# Changes to a minibinder for a DNA glycosylase domain

Our target is the formamidopyrimidine-DNA glycosylase catalytic domain-containing protein from Amniota.

Target sequence: MPEGPELHLASQFVNEACRALVFGGCVEKSSVSRNPEVPFESSAYRISASARGKELRLILSPLPGAQPPQEPLALVFRFGMSGSFQLVPREELPRHAHLRFYTAPSGPRLALCFVDIRRFGRWDLGGKWQPGRGPCVLQEYQQFR

Starting minibinder, our first template: QNFLIPMIGEKGNLYLLILEDGEFEVKRIEFSDEEKRRLYEELKRTDIEKMSKKELIEFIEKHTGEDASKFSERNKRFFLLQLKDYLRHWIESQ

The two are predicted to dock like this:
């Protein structure tokens, strides 16, 4: 079951794997997932992660000068029993990759994927932490360091 | 900065993403299904957090052929932890 320690490992993986990667384009959802579409497009952006409780938060952060101009977008994931993040070659997407973030053309051709075999995982836009207020980006980021 | 990241594709192919001297390289590791299962069982028996620097390098070289001395201890531990998690997911999806 992906709880506390496993979500912490997942956030560390995303941060380590993605810190030198630049992503680009739209965020792609599988047709079978009932989770929301992610209305985000940027020619160049970074992905970072933090974990708290049973939730993992991704931040999509456009690079300066990226098009179209866009504010960072937060996504909050609950993994369920079978959720995970995987980095894969773009031409070898896992069968149950339900949300996909592709690297920009300037680098290696990869995809960061939320893989969820049983589709019990959830993501929501805008991210709120429980209990209490929505996330304070700086304060909660420091708590997960 | 150098780093080493494991990847597994849909067909169970194992890949290494390598950043070295500002350049990315993707290498494919030829592992049979049986070899992947043995590696997973070995990783389950291994206390990755307690491995010495030398043990980390030797383990990675044995299974990938890569000279891991150029990657940090933190990166090597994460590599093994993530490889273990990938292999677990692959096994469970079979």
């Amino acid at each position: 079951m992906p709880e506390g320690p496993e979500l912490h490992l997942a956030s560390q993986f995303v941060n380590e794997a993605c810190r030198a990667l630049v992503f680009g384009g739209c965020v792609e959802k599988s047709s079978v997932s009932r989770n929301p579409e992610v209305p985000f497009e940027s020619s160049a952006y970074r992905i970072s992660a933090s974990a708290r409780g049973k939730e993992l938060r991704l931040i999509l952060s456009p690079l300066p000068g990226a098009q179209p101009p866009q504010e960072p977008l937060a996504l909050v994931f609950r993994f369920g029993m079978s959720g995970s993040f995987q980095l894969v070659p773009r031409e070898e997407l896992p069968r149950h990759a339900h949300l996909r973030f592709y690297t920009a053309p300037s680098g290696p051709r990869l995809a960061l994927c939320f893989v969820d075999i049983r589709r019990f995982g959830r993501w929501d836009l805008g991210g709120k932490w429980q209990p209490g207020r929505g996330p304070c980006v700086l304060q909660e980021y420091q708590q997960f360091r | 900065q150098n780093f080493l990241i494991p990847m597994i594709g849909e067909k169970g192919n194992l890949y290494l993403l390598i950043l070295e001297d500002g350049e990315f390289e993707v290498k494919r590791i030829e592992f049979s299904d049986e070899e992947k299962r043995r590696l997973y069982e070995e990783l389950k028996r291994t206390d990755i957090e307690k491995m010495s620097k030398k043990e980390l390098i030797e383990f990675i070289e044995k299974h990938t052929g890569e000279d891991a001395s150029k990657f940090s201890e933190r990166n090597k531990r994460f590599f093994l932890l993530q490889l273990k998690d990938y292999l677990r997911h692959w096994i469970e999806s079979q």

Every structure and every change in binding described here is a computed prediction, not a laboratory measurement.

## Trial 1: Gln82Phe

Let's begin on the binder's third helix, where Gln82 rests against the target's Phe13, and change it to phenylalanine. Our model suggests that Gln82Phe hinders recognition of the target. The variant cannot be placed reliably, so we have no new contacts to inspect. Perhaps this position needs a polar group, which a bare ring lacks. We keep the template.

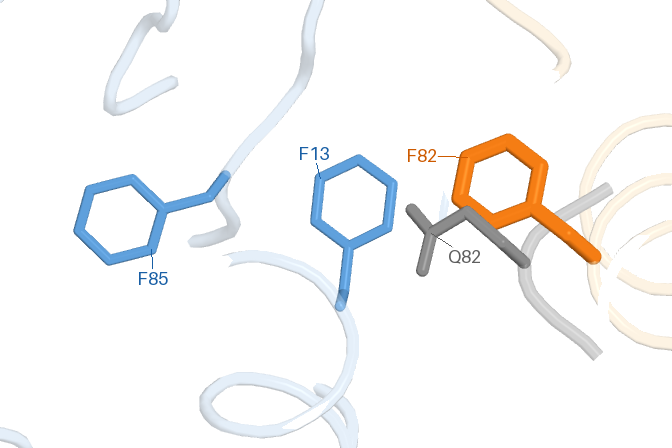
Gln82Phe near target Phe13 and Phe85, with the old side chain in gray, the new one in orange and the target's residues in blue. Throughout, dashed lines are the polar contacts of just the one model drawn; the description keeps to bonds found in a majority of the models.

## Trial 2: Ile8Met, Phe24Tyr and Phe78Trp

Now we make three changes together. Ile8, on the binder's first strand, only grazes target residues 86 to 88. Phe24, on the third strand, lies against target Ala20, Leu21 and Pro108, while Phe78, on the third helix, meets target Leu9, Gln12 and Glu16.

Combining Ile8Met, Phe24Tyr and Phe78Trp yields a binder predicted to grip the target less firmly than the template. No dependable bound structure emerges. The enlarged aromatics may crowd the interface, but we cannot single out a change.

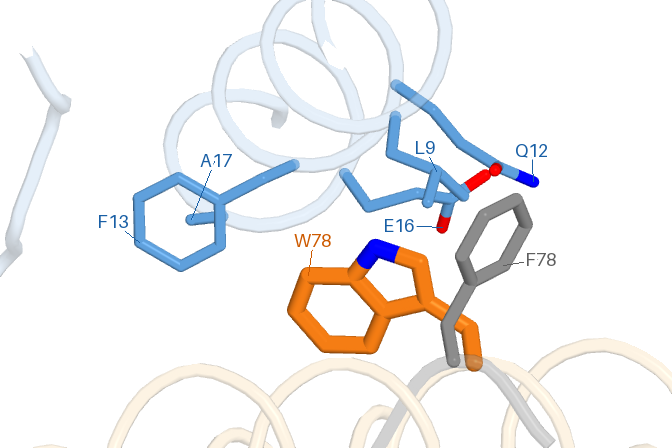
Phe78Trp with target Leu9, Gln12, Phe13, Glu16 and Ala17.

## Trial 3: Leu17Val

Leu17, on the binder's second strand, touches target Leu110. Scoring Leu17Val suggests poorer binding to the target, and the model is unsure where the binder sits. Valine generally suits a strand, so the likelier trouble is that it is too short to reach this hydrophobic partner. Leucine stays.

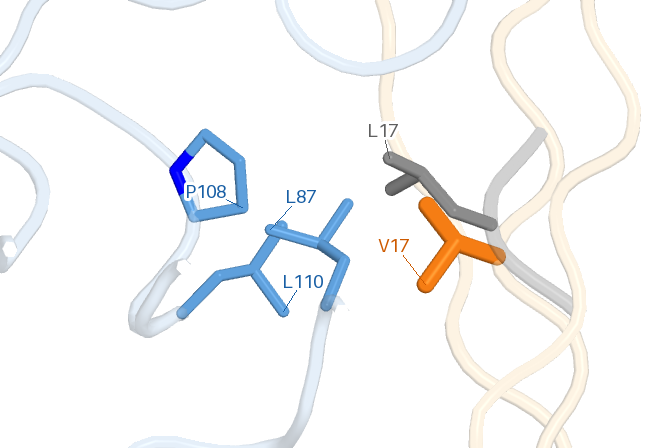
Leu17Val with target Leu87, Pro108 and Leu110.

## Trial 4: Ile5Met

On the binder's first strand, Ile5 leans on Phe13 and Ala17 of the target's helix. The Ile5Met variant is predicted to associate about as readily as the template. Methionine reaches the same two residues, which suggests that a flexible hydrophobic chain of similar size can do the same job. We carry on with isoleucine.

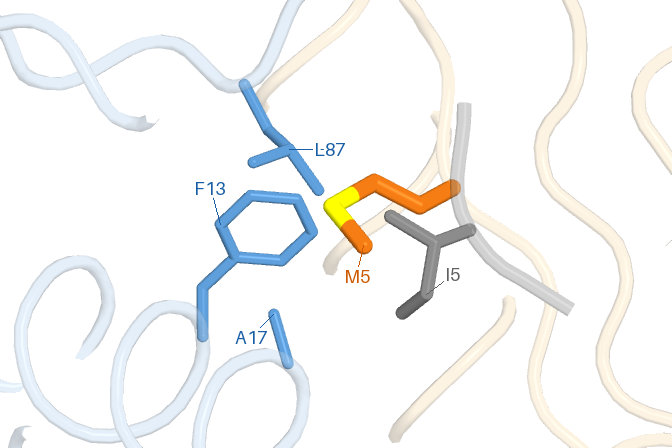
Ile5Met with target Phe13, Ala17 and Leu87.

## Trial 5: Tyr86Gln and His89Gln

Back on the third helix, binder Tyr86 lies against the target's Gln86 and hydrogen-bonds to the backbone of target Leu87. Binder His89 just brushes target Ser82, Ser84 and Gln86.

Our model suggests that changing both to glutamine hinders recognition of the target. The resulting complex is too uncertain to read. Losing the tyrosine's contacts may be costly when nothing compensates, although the two changes are not tested separately. The template stands.

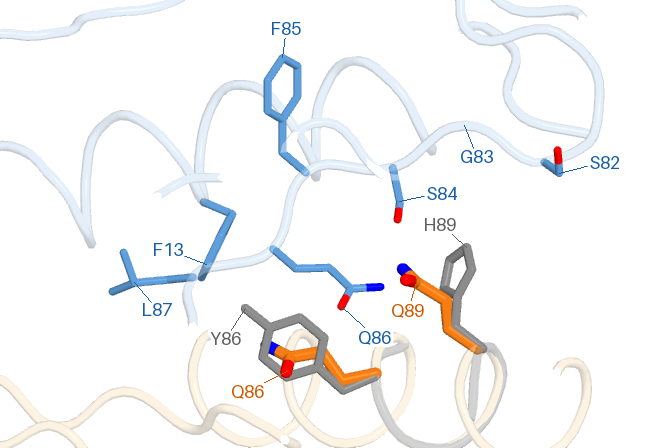
Tyr86Gln and His89Gln laid onto the earlier design's pose, near target Phe13, Ser84, Gln86 and Leu87.

## Trial 6: Gln1Met, Arg74His and His89Phe

These binder residues all make only glancing contact: Gln1, at the start of the chain, with target Arg19, and on the third helix, Arg74 with target Glu16 and His89 around target Ser84. Together, Gln1Met, Arg74His and His89Phe yield a binder expected to grip about as firmly as the template.

Met1 now lies along target Arg19, His74 hydrogen-bonds to target Gln12, and Phe89 meets target Val115 and Ile117. However, binder Glu10 leaves target Arg95, and binder Asn13 loses its bond to target Glu92. Gains and losses may cancel, and we adopt none of these changes.

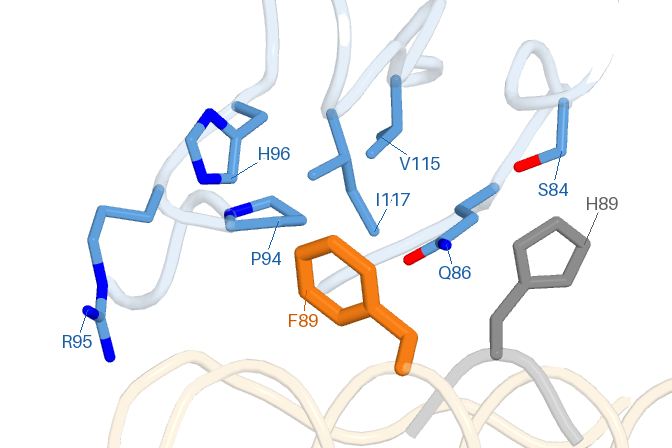
His89Phe among target residues including Ser84, Arg95, Val115 and Ile117.

## Trial 7: Phe24Val and Phe78Asn

Recall the binder's two phenylalanines, Phe24 against target Ala20, Leu21 and Pro108, and Phe78 against target Leu9, Gln12 and Glu16. Scoring Phe24Val with Phe78Asn suggests far better binding, and this variant becomes the template.

Val24 keeps only the Pro108 contact, while Asn78 hydrogen-bonds to both Gln12 and Glu16. Elsewhere, binder Ile5 reaches target Glu16, and binder Glu10 and Lys11 settle against target Glu92. A small amide plausibly suits the polar face of the target's helix, and shedding bulk may let the binder seat better. The credit belongs to the pair.

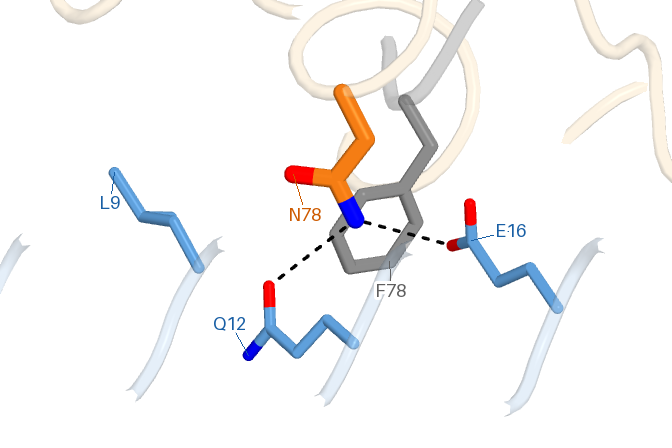
Phe78Asn with target Leu9, Gln12 and Glu16.

## Trial 8: Phe3Leu and Ile5Phe

On this template's first strand, Phe3 covers target Glu16 and Arg19, and Ile5 touches target Phe13, Glu16 and Ala17. With Phe3Leu and Ile5Phe, the binder is predicted to associate less readily than the template.

Phe5 keeps the isoleucine's partners, but Leu3 no longer reaches Arg19. Binder Val26 replaces Leu17 against target Leu110, and the hydrogen bonds from binder Asn75 to target Glu16 and from binder Asn78 to target Gln12 disappear. Moving the ring along the strand may shift the whole fit.

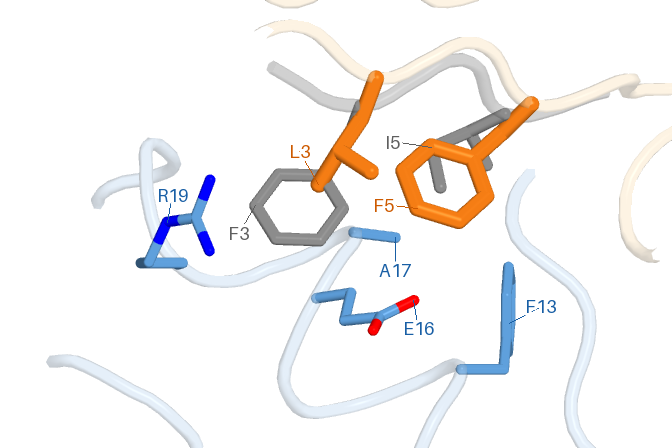
Phe3Leu and Ile5Phe with target Phe13, Glu16, Ala17 and Arg19.

## Trial 9: Phe3Tyr and Asn75Thr

Here binder Phe3 gains a hydroxyl, and Asn75, which bonds to target Glu16 from the third helix, becomes threonine. Our model suggests that the pair hinders recognition of the target.

Tyr3 still covers target Glu16 and Arg19, but Thr75 finds no lasting partner. Binder Asn13 also loses its bond to target Glu92, and binder Leu17 and Asn78 lose their packing against target Leu110 and Glu16, respectively. A looser hold on Glu16 is one possible cause, though the tyrosine may contribute.

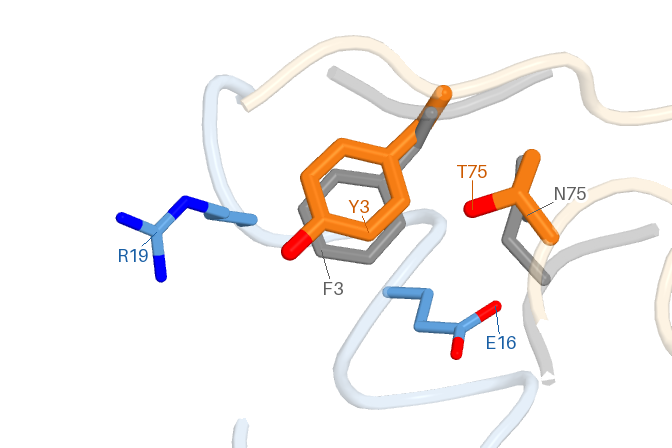
Phe3Tyr and Asn75Thr with target Glu16 and Arg19.

## Trial 10: Glu49Arg

Next we reverse a charge at Glu49, a binder loop residue without persistent target contact. Glu49Arg yields a binder modelled to grip about as firmly as the template. Arginine finds no steady partner either, so the charge here probably matters little. We leave the glutamate in place.

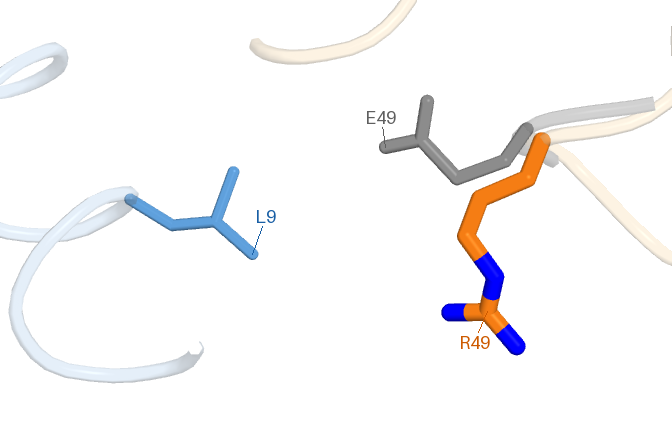
Glu49Arg with target Leu9.

## Trial 11: Lys11His and Leu17Tyr

Lys11, in the loop between the binder's first two strands, rests on target Glu92, and binder Leu17 still touches target Leu110. Scoring Lys11His with Leu17Tyr suggests far poorer binding.

His11 only skims target Glu91 and Glu92. Tyr17 meets target Leu21, Leu87 and Leu110 and bonds to the backbone of target Ala17. Yet binder Asn75 and Asn78 both lose their bonds to target Glu16, and binder Val26 leaves target Pro108. The ring may wedge the surfaces apart, though the loop change could matter too. Notice that a residue can gain contacts while the design suffers.

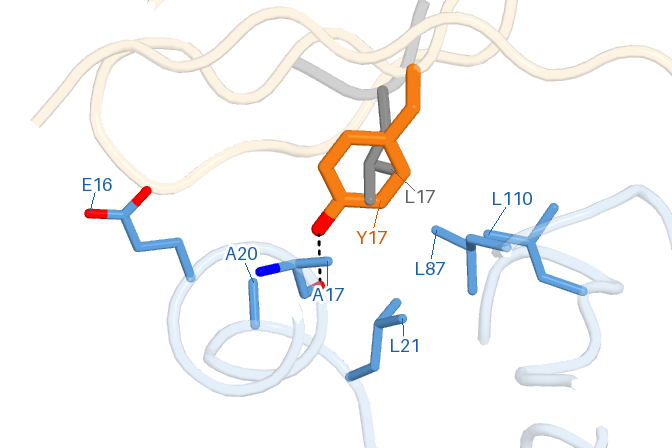
Leu17Tyr among target residues including Ala17, Leu21, Leu87 and Leu110.

## Trial 12: Phe3Arg

This time binder Phe3, spanning target Glu16 and Arg19, changes alone. The Phe3Arg variant is predicted to associate far less readily than the template.

Arg3 touches Glu16 but brings its positive charge close to Arg19. Binder Asn13 and Asn75 lose their hydrogen bonds to the target, and binder Leu17 leaves target Leu110. Repulsion, along with the loss of the ring's flat packing surface, is a likely explanation.

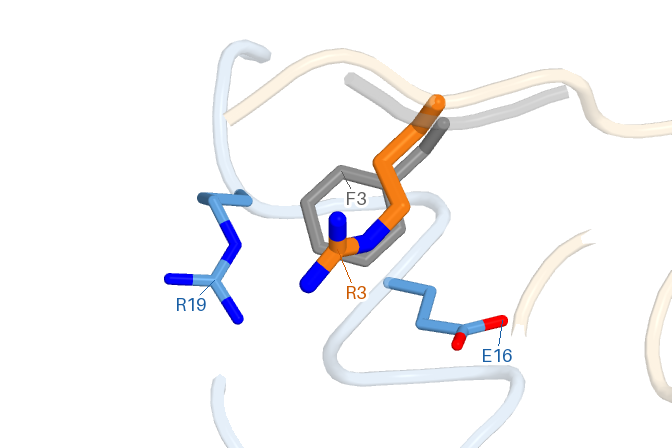
Phe3Arg with target Glu16 and Arg19.

## Trial 13: Glu10Gly

Glu10, in the binder's loop, shares a backbone-to-backbone hydrogen bond with target Glu92. It also lies against target Glu92 and Pro94, and holds target Arg95 through a salt bridge and a bond to its backbone. Our model suggests that Glu10Gly enhances recognition of the target, so we take it into the template.

Of those contacts, only the backbone bond to Glu92 survives, while binder His89 gains contact with target Val115. The contacts alone don't explain the gain. Glycine may let the loop turn with less strain, or it may help to remove a negative charge near Glu92.

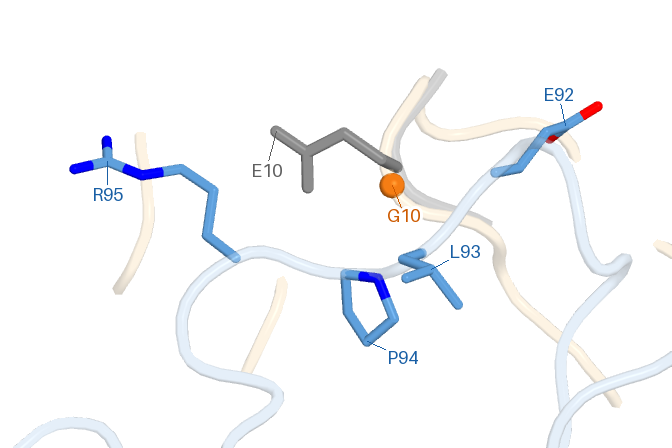
Glu10Gly with target Glu92, Leu93, Pro94 and Arg95.

## Trial 14: Gln82Tyr, Tyr86Gln and His89Gln

On the template's third helix, Gln82 touches target Phe13 and bonds to the backbone of target Phe85. Tyr86 engages target Gln86 and Leu87, and His89 meets target Val115, Ile117 and the Arg95 backbone. Making Gln82Tyr, Tyr86Gln and His89Gln yields a binder predicted to grip more firmly, and all three changes enter the template.

Tyr82 lies against target Leu9 and Phe13 and hydrogen-bonds to target Glu16 and the Phe13 backbone. The binder's new Gln86 merely grazes Phe13, and its Gln89 rests on target Ser84. Binder Leu17 moves from target Leu110 to Ala17, while binder Met7 and Leu19 ease off target Val88 and Ala20, respectively.

We saw both glutamines fare worse in trial 5, so Tyr82 may compensate for them, offering a hydroxyl that phenylalanine lacked in trial 1. But the template has changed since those trials, so neither comparison isolates the tyrosine.

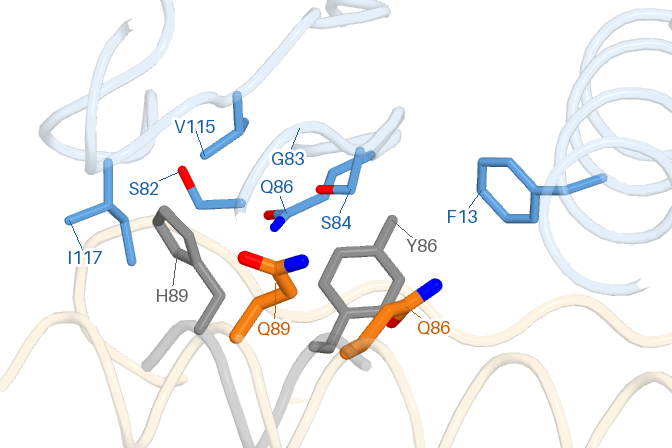
Tyr86Gln and His89Gln among target residues including Phe13, Ser84, Gln86 and Val115.

## Trial 15: Tyr82Trp

We now exchange binder Tyr82, with its hold on target Leu9, Phe13 and Glu16, for tryptophan. Scoring Tyr82Trp suggests essentially unchanged binding. Trp82 covers those residues plus target Gln12 and bonds to the Leu9 backbone, while binder Leu19 regains target Ala20. Either ring seems to serve, perhaps because both can donate a hydrogen bond. Tyrosine stays.

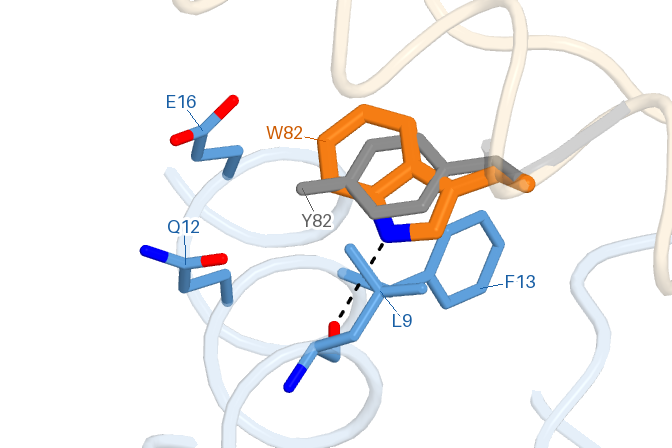
Tyr82Trp with target Leu9, Gln12, Phe13 and Glu16.

## Trial 16: Gly9Ile, Leu19Phe and Ser93Glu

Each of these binder residues hardly reaches the target. Gly9, on the first strand, is near target Val88, Pro89 and Glu92; Leu19, on the second, is near target Ala20; and Ser93, on the third helix, is near target Arg95 and Ile117. With Gly9Ile, Leu19Phe and Ser93Glu, the binder is expected to associate less readily than the template.

All three make contacts: Ile9 with target Val88 and Pro89, Phe19 with target Ala20 and Leu21, and Glu93 with target Ile117. But despite further gains elsewhere, binder Gly10 and Lys11 lose their hold on target Glu92, and binder Met7 leaves target Leu110. The added bulk may displace the loop.

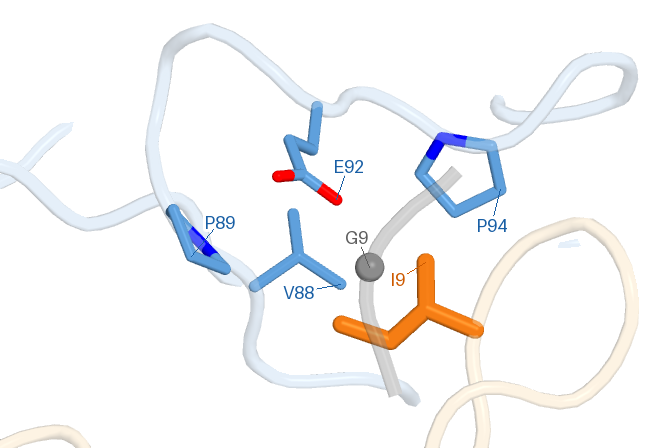
Gly9Ile with target Val88, Pro89, Glu92 and Pro94.

## Trial 17: Ser93Pro

Now binder Ser93, lightly touching target Arg95 and Ile117, changes by itself. Our model suggests that Ser93Pro has little effect on recognition. Pro93 only brushes Ile117, and binder Tyr82 adds a bond to the backbone of target Gln12. Proline usually disrupts a helix, but so near the chain's end there is probably little to disrupt. We keep serine.

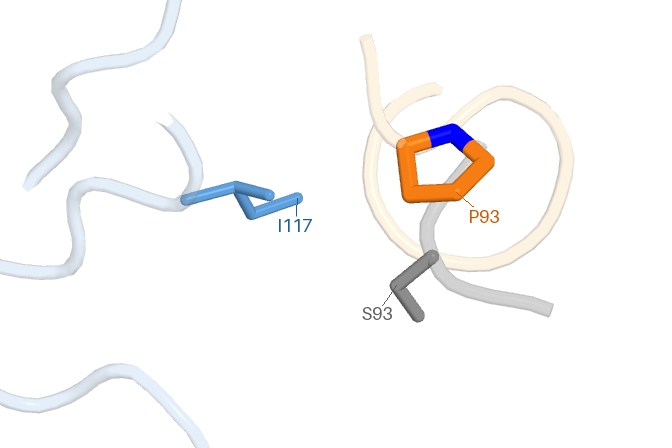
Ser93Pro near target Ile117, with the old binder laid onto the new pose.

## Trial 18: Phe3Lys, Gly9His and Gly10Trp

Binder Phe3 covers target Glu16 and Arg19, Gly9 skims target Val88, Pro89 and Glu92, and Gly10 makes the backbone bond to Glu92. Phe3Lys, Gly9His and Gly10Trp yield a binder predicted to grip less firmly than the template.

Lys3 forms a salt bridge with Glu16, His9 engages Val88 and Glu92, and Trp10 lies on target Pro94 and Arg95 while bonding to the backbone of target Leu93. Meanwhile, binder Lys11 and Tyr15 lose their packing against Glu92, and binder Met7 leaves target Leu110. The new contacts seem not to repay those lost, though we cannot apportion the blame.

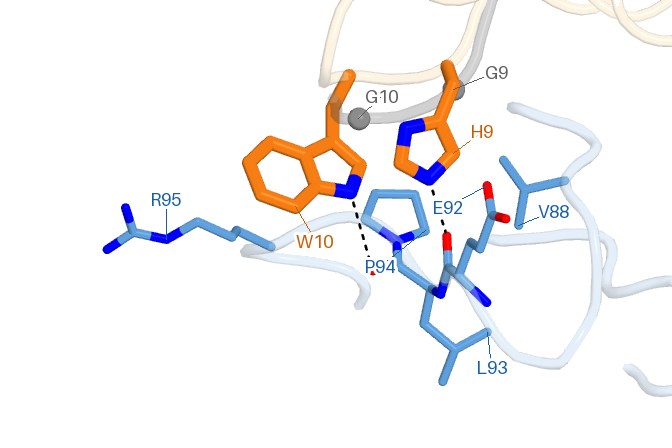
Gly9His and Gly10Trp near target Val88, Glu92, Leu93, Pro94 and Arg95, with the old binder laid onto the new pose.

## What this target wants from a binder

The best design overall comes from trial 14 and carries Glu10Gly, Phe24Val, Phe78Asn, Gln82Tyr, Tyr86Gln and His89Gln. It is predicted to bind far better than the start, with a confidently modelled interface.

Its sequence is: QNFLIPMIGGKGNLYLLILEDGEVEVKRIEFSDEEKRRLYEELKRTDIEKMSKKELIEFIEKHTGEDASKFSERNKRNFLLYLKDQLRQWIESQ

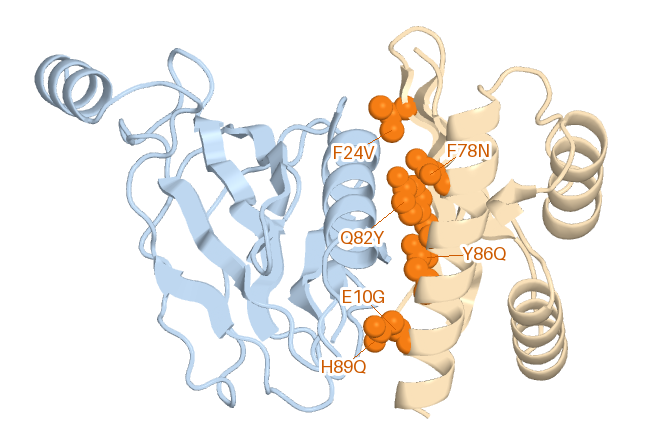
The whole final complex, with the target in pale blue, the binder in pale orange and side chains that differ from the start as orange spheres.

Along the target's helix, the predictions favor hydrophobic cover combined with hydrogen bonds to Glu16. On the binder, that means phenylalanine at 3, isoleucine or methionine at 5, and tyrosine or tryptophan at 82. They also favor asparagine at 78 paired with valine at 24, and the medium-sized leucine at 17.

Around target Glu92, they favor a compact binder loop, with glycines at 9 and 10, an intact backbone hydrogen bond, and support from Lys11, Asn13 and Tyr15. Binder Met7, Val26 and Leu81 supply further hydrophobic contact, though no trial varies them.

The predictions argue against arginine at binder position 3, next to target Arg19, and against shortening Leu17. Less certainly, they discourage a ring with no hydrogen-bond donor at 82 and extra bulk at 9, 10 or 17. Above all, they favor keeping hold of target Glu16 and Glu92 over adding contacts at their expense.